# Mutations in a nanobody directed at an Actinomycetota nucleotidyltransferase domain-containing protein

The target is a nucleotidyltransferase domain-containing protein from Actinomycetota.

Target sequence: MAFPAGLPLGQLRAALRRAGALFAFVHGSRARDAHQPDADVDVAAWFGRRVASWEVELPAGVDLLVIDTAGLELAGRVAQHGVLLLDEDPPTRVAWQADRRKRYLDEAHRRAEFVSTVLGGG

Starting nanobody, numbered sequentially rather than by an antibody scheme: QVQLAESGGGLVQAGGSLRLSCAASGRGFSIFEMGWFRQAPGKERDFVAGIVYGDGYLYYADSVKGRFTITRDNYKNTLYLQMDSLKPEDTAVYYCKGLVVPKESFSWRSVWGQGTLVTVSS

Here is the predicted structure of the unmutated complex.
């Protein structure tokens, strides 16, 4: 599974593991967005405890999102499309990912059905 | 695009107080985390205080606990740092950082302000 070029995967995994992350994903990079030149790689990690991103020392060019407190829209997107980077607790990760994927897809379907009904009826 | 603007810096005597403000402006984003960092000449940028919006938990560096208080105004999208009992070692450029999620994006990125200088004279 391909990651962005130049990403120090070993160092990144070690840093996340040292910080106590139970699992983590790499998400599509917004670093090439002209408005945010400082961010190269989006990483989402689950800790199972209270952690803020500034408490975790990571390689330069990595934006960490602590996914434990993320809303369904963001967490679901990561669960659906994130590339697994670290998996220190597979049963927890599998359960989390399955739950967030299901809830995310259910909400997307419900929104699409509502729009179709409202616009089609109009 | 999201922009952060700090204000409230200045020159103050040791033992005095200052209140910093960080106003987030722009459309189509939500704030996941927001915090204050500082950088003294020749030193790395250090965490001072911050908040994770998902759970509302407040974080403080040990060096400022009991002296600094972070508050927020969600209506104005503004984070405040009340700095009391200031010491010469608090002299630094204070930066605001936000971890933001654009509403039409399933990514996140760090945004930094330009900084505001705080000078504490003895």
């Amino acid at each position: 599974m391909a990651f962005p070029a130049g990403l120090p995967l070993g160092q990144l995994r070690a840093a996340l593991r040292r910080a106590g992350a139970l699992f983590a994903f790499v998400h599509g990079s917004r670093a090439r967005d002209a408005h945010q030149p400082d961010a190269d790689v989006d990483v989402a990690a689950w800790f199972g405890r209270r952690v803020a991103s500034w408490e975790v020392e990571l390689p330069a060019g990595v934006d960490l999102l602590v996914i434990d407190t993320a809303g369904l829209e963001l967490a679901g997107r990561v669960a659906q499309h994130g590339v697994l980077l670290l998996d220190e607790d597979p049963p927890t990760r599998v359960a989390w990912q399955a739950d967030r994927r299901k809830r995310y897809l259910d909400e997307a379907h419900r929104r699409a059905e509502f729009v179709s009904t409202v616009l089609g009826g109009g | 695009q999201v922009q952060l603007a700090e204000s409230g810096g200045g020159l103050v005597q040791a033992g005095g107080s200052l209140r910093l403000s960080c106003a987030a402006s722009g459309r189509g984003f939500s704030i996941f985390e927001m915090g204050w960092f500082r950088q003294a000449p020749g030193k790395e940028r250090d965490f001072v205080a911050g908040i994770v919006y998902g759970d509302g938990y407040l974080y403080y560096a040990d060096s400022v606990k009991g002296r600094f208080t972070i508050t927020r105004d969600n209506y104005k999208n503004t984070l405040y740092l009340q700095m009391d009992s200031l010491k010469p070692e608090d002299t630094a450029v204070y930066y605001c950082k936000g971890l933001v999620v654009p509403k039409e994006s399933f990514s996140w990125r760090s945004v930094w302000g330009q900084g505001t200088l705080v000078t504490v004279s003895s």

All structures and binding outcomes here are computed predictions, not measurements.

## I to M at position 51 and R to D at position 109

Predicted binding falls relative to the starting design, which remains the current lead. Before and after mutation, CDR2 position 51 only grazes target W54, and CDR3 position 109 only grazes target D63. An acid near D63 may be unfavorable, but binder F32 and V52 also lose their packing against target V66 and A52, respectively.

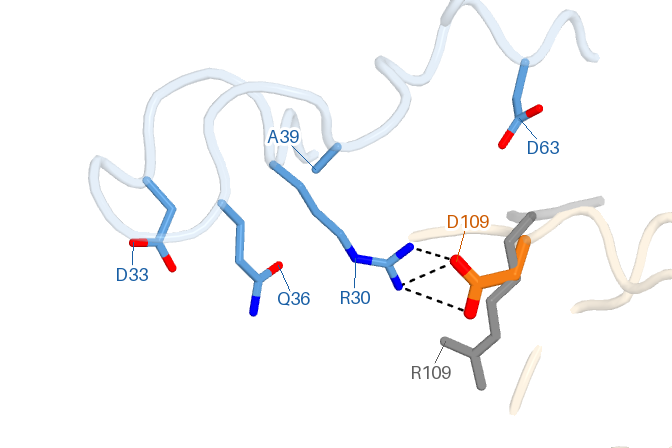
R to D at position 109 near target D63, with the old side chain gray, the new one orange and target residues blue. In every panel, a dashed line is a polar contact in that particular model; the text counts only contacts that most of the models share.

## G to I at position 50 and V to F at position 101

Modelled binding after these mutations is far weaker, with no reliable placement of the nanobody. In the current lead, G50 in CDR2 lies at the edge of target W54, and V101 in CDR3 rests against target L74. Both replacements add bulk, so crowding at either site is plausible.

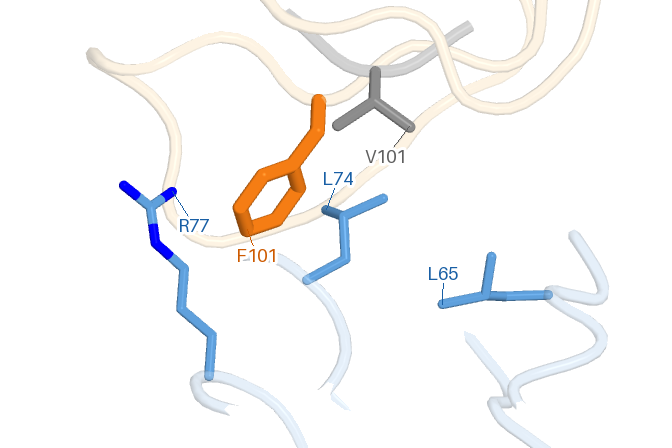
V to F at position 101, with target L65, L74 and R77.

## R to K at position 109 and S to N at position 110

The computed outcome is positive for binding, and this mutant becomes the current lead. K109 preserves the positive charge and marginal contact near target D63. Binder S110 hydrogen-bonds to D63 through both backbone and side chain, whereas N110 keeps only the side-chain bond. These contacts do not explain the gain.

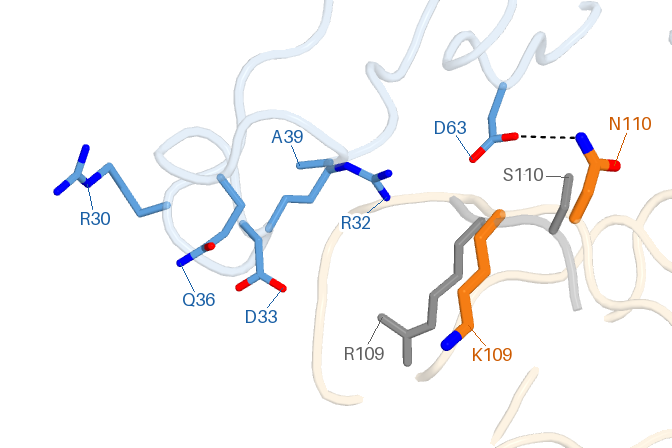
R to K at position 109 and S to N at position 110, with target D33, Q36 and D63.

## V to W at position 52, G to L at position 54 and S to N at position 107

Taken together, these mutations strongly disfavor predicted binding and leave the docking uncertain. In the current lead, V52 packs against target A52, while G54 and S107 just reach target T69 and D42, respectively. Two much larger CDR2 side chains may not fit, although N107 in CDR3 could also contribute.

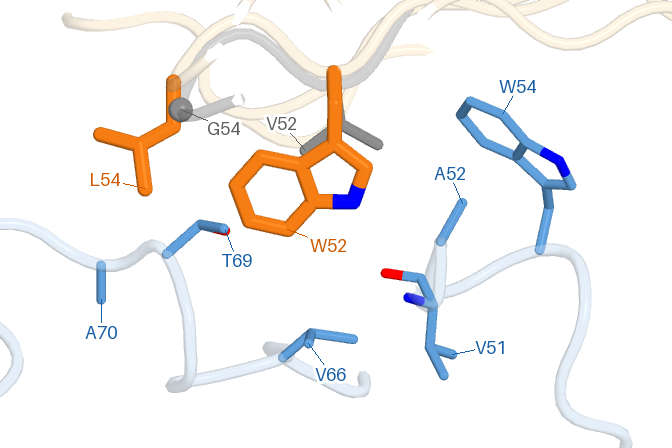
V to W at position 52 and G to L at position 54, laid onto the earlier design's pose, with target A52, W54 and T69.

## E to Y at position 33 and Y to D at position 57

Grafting this pair onto the current lead greatly loosens its modelled grip, and no dependable complex emerges. Binder E33, in CDR1, hydrogen-bonds to the backbone and side chain of target S53 and packs against target W54. Tyrosine probably cannot reproduce that arrangement. The CDR2 mutation also removes the ring that lies against target R50.

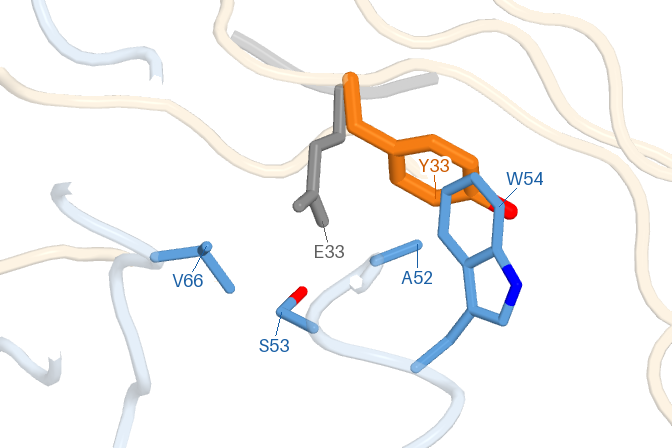
E to Y at position 33, laid onto the earlier design's pose, with target S53 and W54.

## E to D at position 33, Y to W at position 57 and N to P at position 110

This mutant is predicted to bind far worse and has no trustworthy orientation. Binder D33 keeps the charge but may be too short to reach target S53. Proline at position 110 cannot donate a hydrogen bond to target D63, and W57 enlarges the ring beside target R50. Any of these could be responsible.

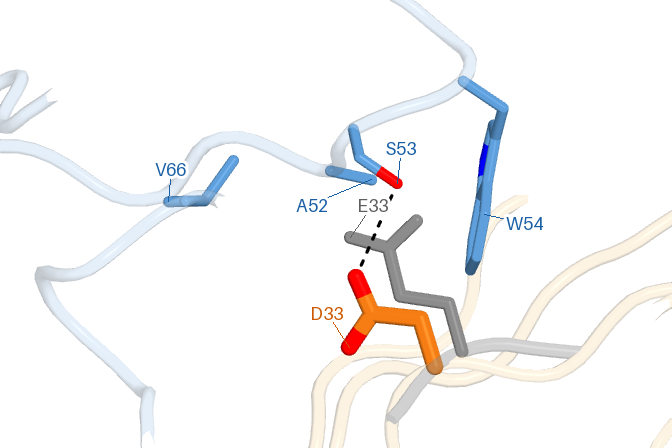
E to D at position 33, with target S53 and W54.

## F to M at position 32, Y to D at position 57 and Y to E at position 59

According to the model, binding declines. In CDR1, F32 packs against target L65, A70 and L74, whereas M32 retains only A70. In CDR2, E59 still touches target W54 but gives up tyrosine's contacts with target R50 and A52 and brings a like charge near target E55. Binder V52 also loses target A52.

Binder D57 gains a salt bridge to target R50, apparently too little compensation. Because this mutant still docks, the earlier collapse with D57 more likely reflects Y33.

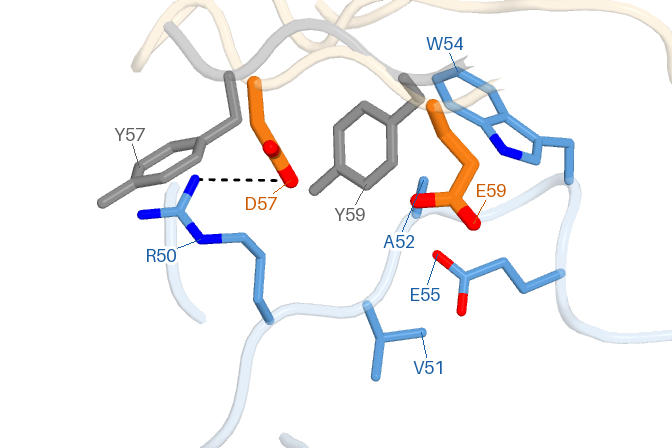
Y to E at position 59 and Y to D at position 57, with target R50, W54 and E55.

## D to Y at position 55 and F to W at position 106

Expected binding is about the same, and the current lead is retained. In CDR2, Y55 trades a salt bridge with target R50 for packing against R50 and target T69. In CDR3, W106 keeps phenylalanine's contacts with target L74 and R77 and adds E73, but loses the packing and backbone hydrogen bond at target H27. Gains and losses may cancel.

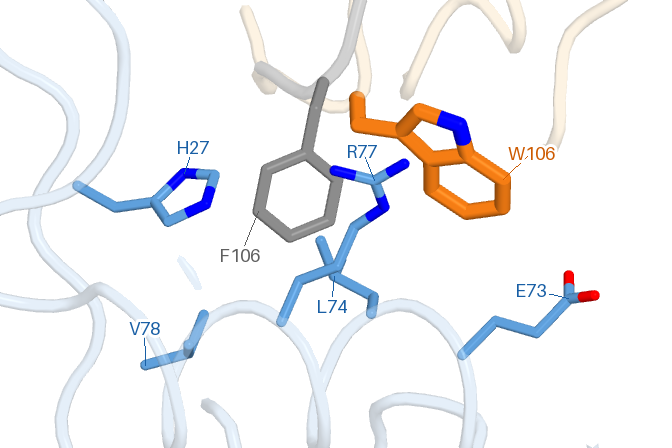
F to W at position 106, with target H27, E73, L74 and R77.

## G to N at position 54 and L to M at position 99

The computed effect on binding is negative. Binder N54 packs against target T69 and hydrogen-bonds to its backbone, while CDR3 position 99 shifts from target L65 to L64. Binder S105 and F106 gain contacts with target R77 and H81, respectively, but binder W108 loses its backbone hydrogen bond to target D42. This rearrangement of CDR3 may outweigh the additions.

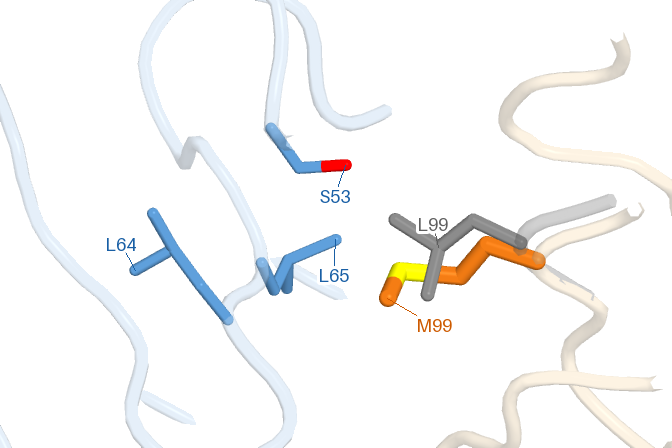
L to M at position 99, with target L64 and L65.

## Y to I at position 57 and F to A at position 106

This pair appears highly unfavorable for predicted binding, leaving the complex unresolved. Alanine removes the binder ring that covers target H27, L74 and R77, and isoleucine replaces the one beside target R50. Since position 57 can lose its ring and still dock, A106 is the likelier cause.

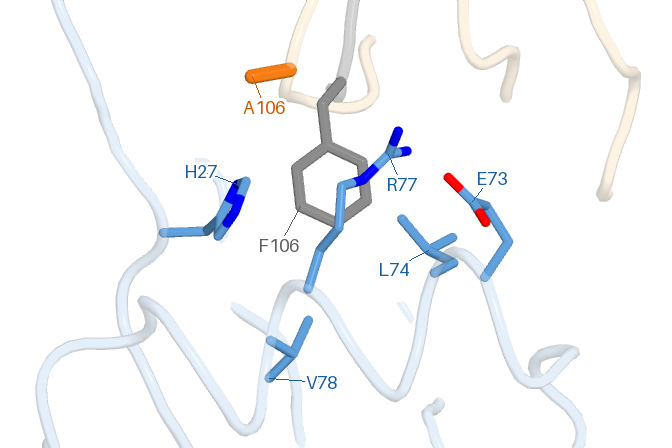
F to A at position 106, with target H27, L74 and R77.

## F to M at position 32 and L to Y at position 99

Adding these mutations sharply weakens the computed grip, and no clear binding mode remains. Both original residues pack against target L65. An earlier mutant docks with M32, so the larger, more polar Y99, or the disturbance of both contacts at once, may be responsible.

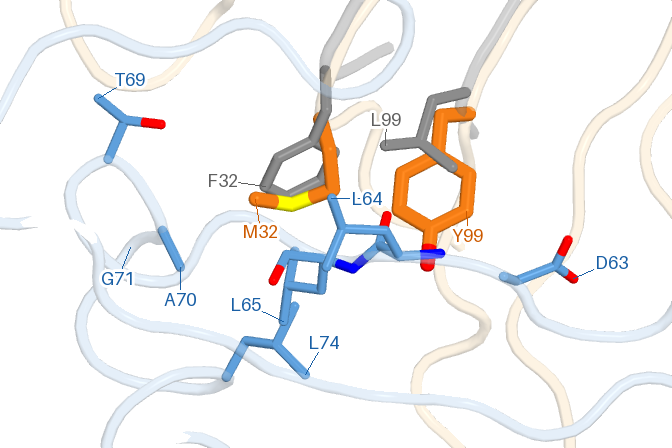
F to M at position 32 and L to Y at position 99, with target L65, A70 and L74.

## F to H at position 32, I to R at position 51 and L to F at position 99

This mutant binds worse in the prediction. Binder H32 keeps target L65 and A70 but loses L74, perhaps because it is smaller and more polar. Binder F99 touches target L64 as well as L65, and R51 remains marginal to target W54. Binder V52 and S105 gain contacts with target T69 and R77, respectively, while binder D55 loses its salt bridge to target R50.

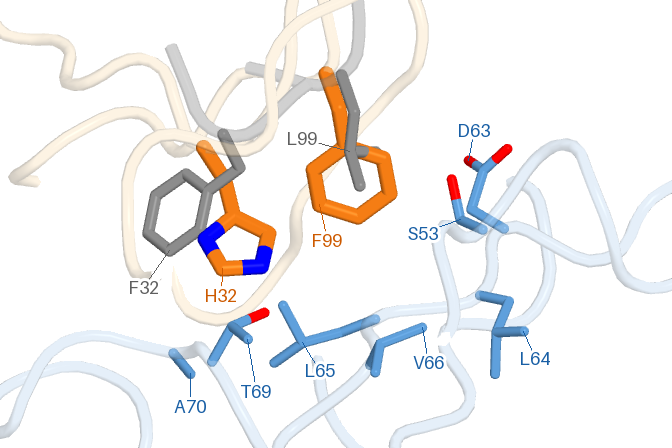
F to H at position 32 and L to F at position 99, with target L64, L65 and A70.

## F to Y at position 32 and S to T at position 105

Modelled binding rises, making this mutant the current lead. Binder Y32 retains phenylalanine's packing against target L65, A70 and L74, and neither residue at CDR3 position 105 touches the target consistently. The aromatic contact is preserved, but nothing new accounts for the improvement.

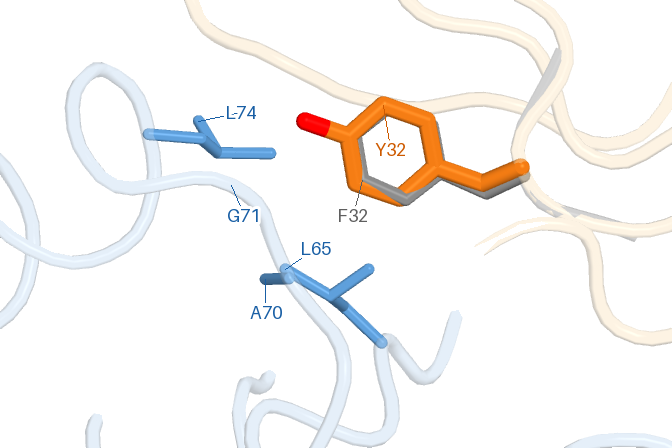
F to Y at position 32, with target L65, A70 and L74.

## Y to R at position 57, V to I at position 101 and P to D at position 102

Predicted binding is stronger, and the current lead takes on all three mutations. Binder R57 still packs against target R50 despite their like charges. In CDR3, I101 only brushes target L65 and L74, where valine packs against L74, and position 102 still has no steady contact.

Elsewhere, binder Y32 gains hydrogen bonds to the backbones of target V66 and A70, and binder F106 gains packing against target L74. The benefit may therefore be indirect, and no single mutation can be credited.

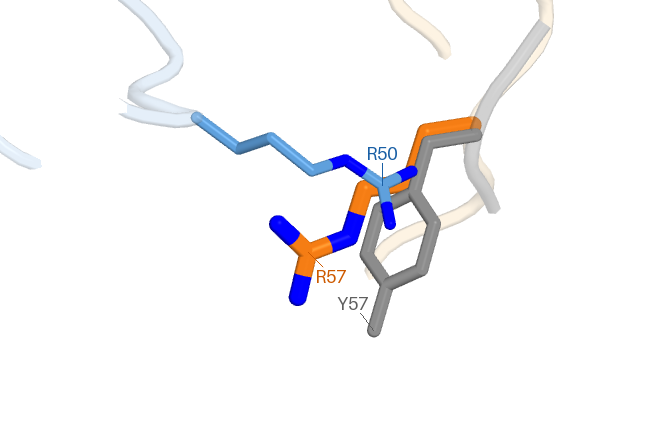
Y to R at position 57, with target R50.

## E to M at position 33, S to Q at position 107 and K to N at position 109

The computed outcome is strongly negative for binding, with no credible docking. Methionine cannot replace the hydrogen bonds from binder E33 to target S53. Binder S107 only skims target H27 and D42, as K109 does D63, so position 33 is the leading suspect.

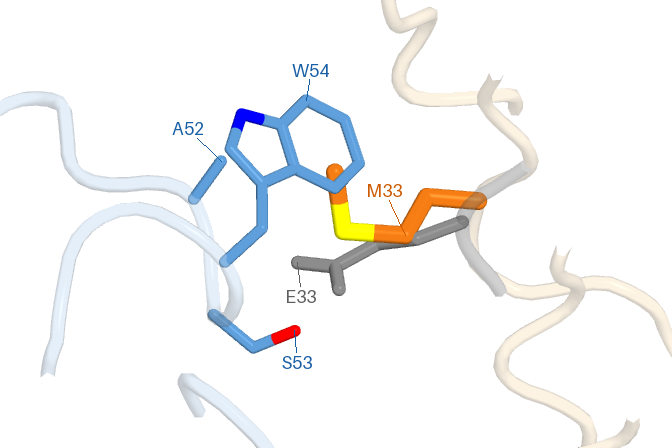
E to M at position 33, laid onto the earlier design's pose, with target S53 and W54.

## The final design and what the target favors

The best design combines Y32, R57, I101, D102, T105, K109 and N110. Its modelled interface is confident, and its predicted binding far exceeds that of the starting nanobody.

Final sequence: QVQLAESGGGLVQAGGSLRLSCAASGRGFSIYEMGWFRQAPGKERDFVAGIVYGDGRLYYADSVKGRFTITRDNYKNTLYLQMDSLKPEDTAVYYCKGLVIDKETFSWKNVWGQGTLVTVSS

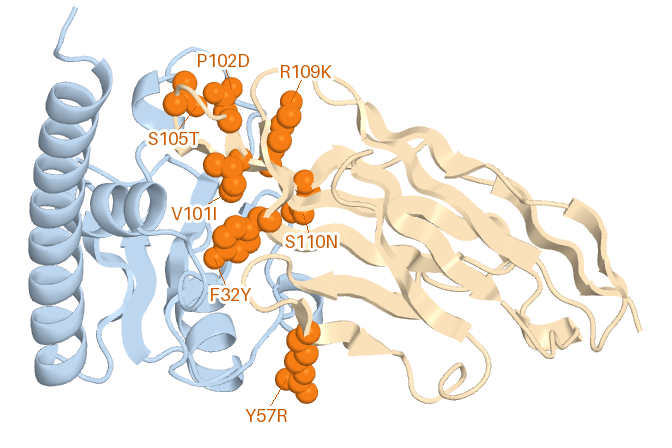
The final complex, with the target pale blue, the binder pale orange and side chains that differ from the start as orange spheres.

The predictions favor an aromatic interface held by a few well-placed hydrogen bonds. Binder W108 contacts target H27, D42, V43, A44, D63, L65, L74 and V78, while framework F37 and F47 join Y59 against target W54. Binder W108, F37 and F47 are never mutated, so their importance is inferred from contacts alone.

Beside target L65, the favored binder residues are tyrosine at position 32 and leucine at 99. Position 106 suits a large aromatic against target L74 and R77, and position 110 a hydrogen-bond donor for target D63. Glutamate at position 33 pairs with target S53, and every mutant lacking it fares far worse, though always with other mutations present.

The predictions discourage much larger side chains at binder positions 50 and 52, acids at 59 and 109 near target E55 and D63, and loss of the ring at 106. Charge alone is a poor guide beside target R50, where the best design carries another arginine.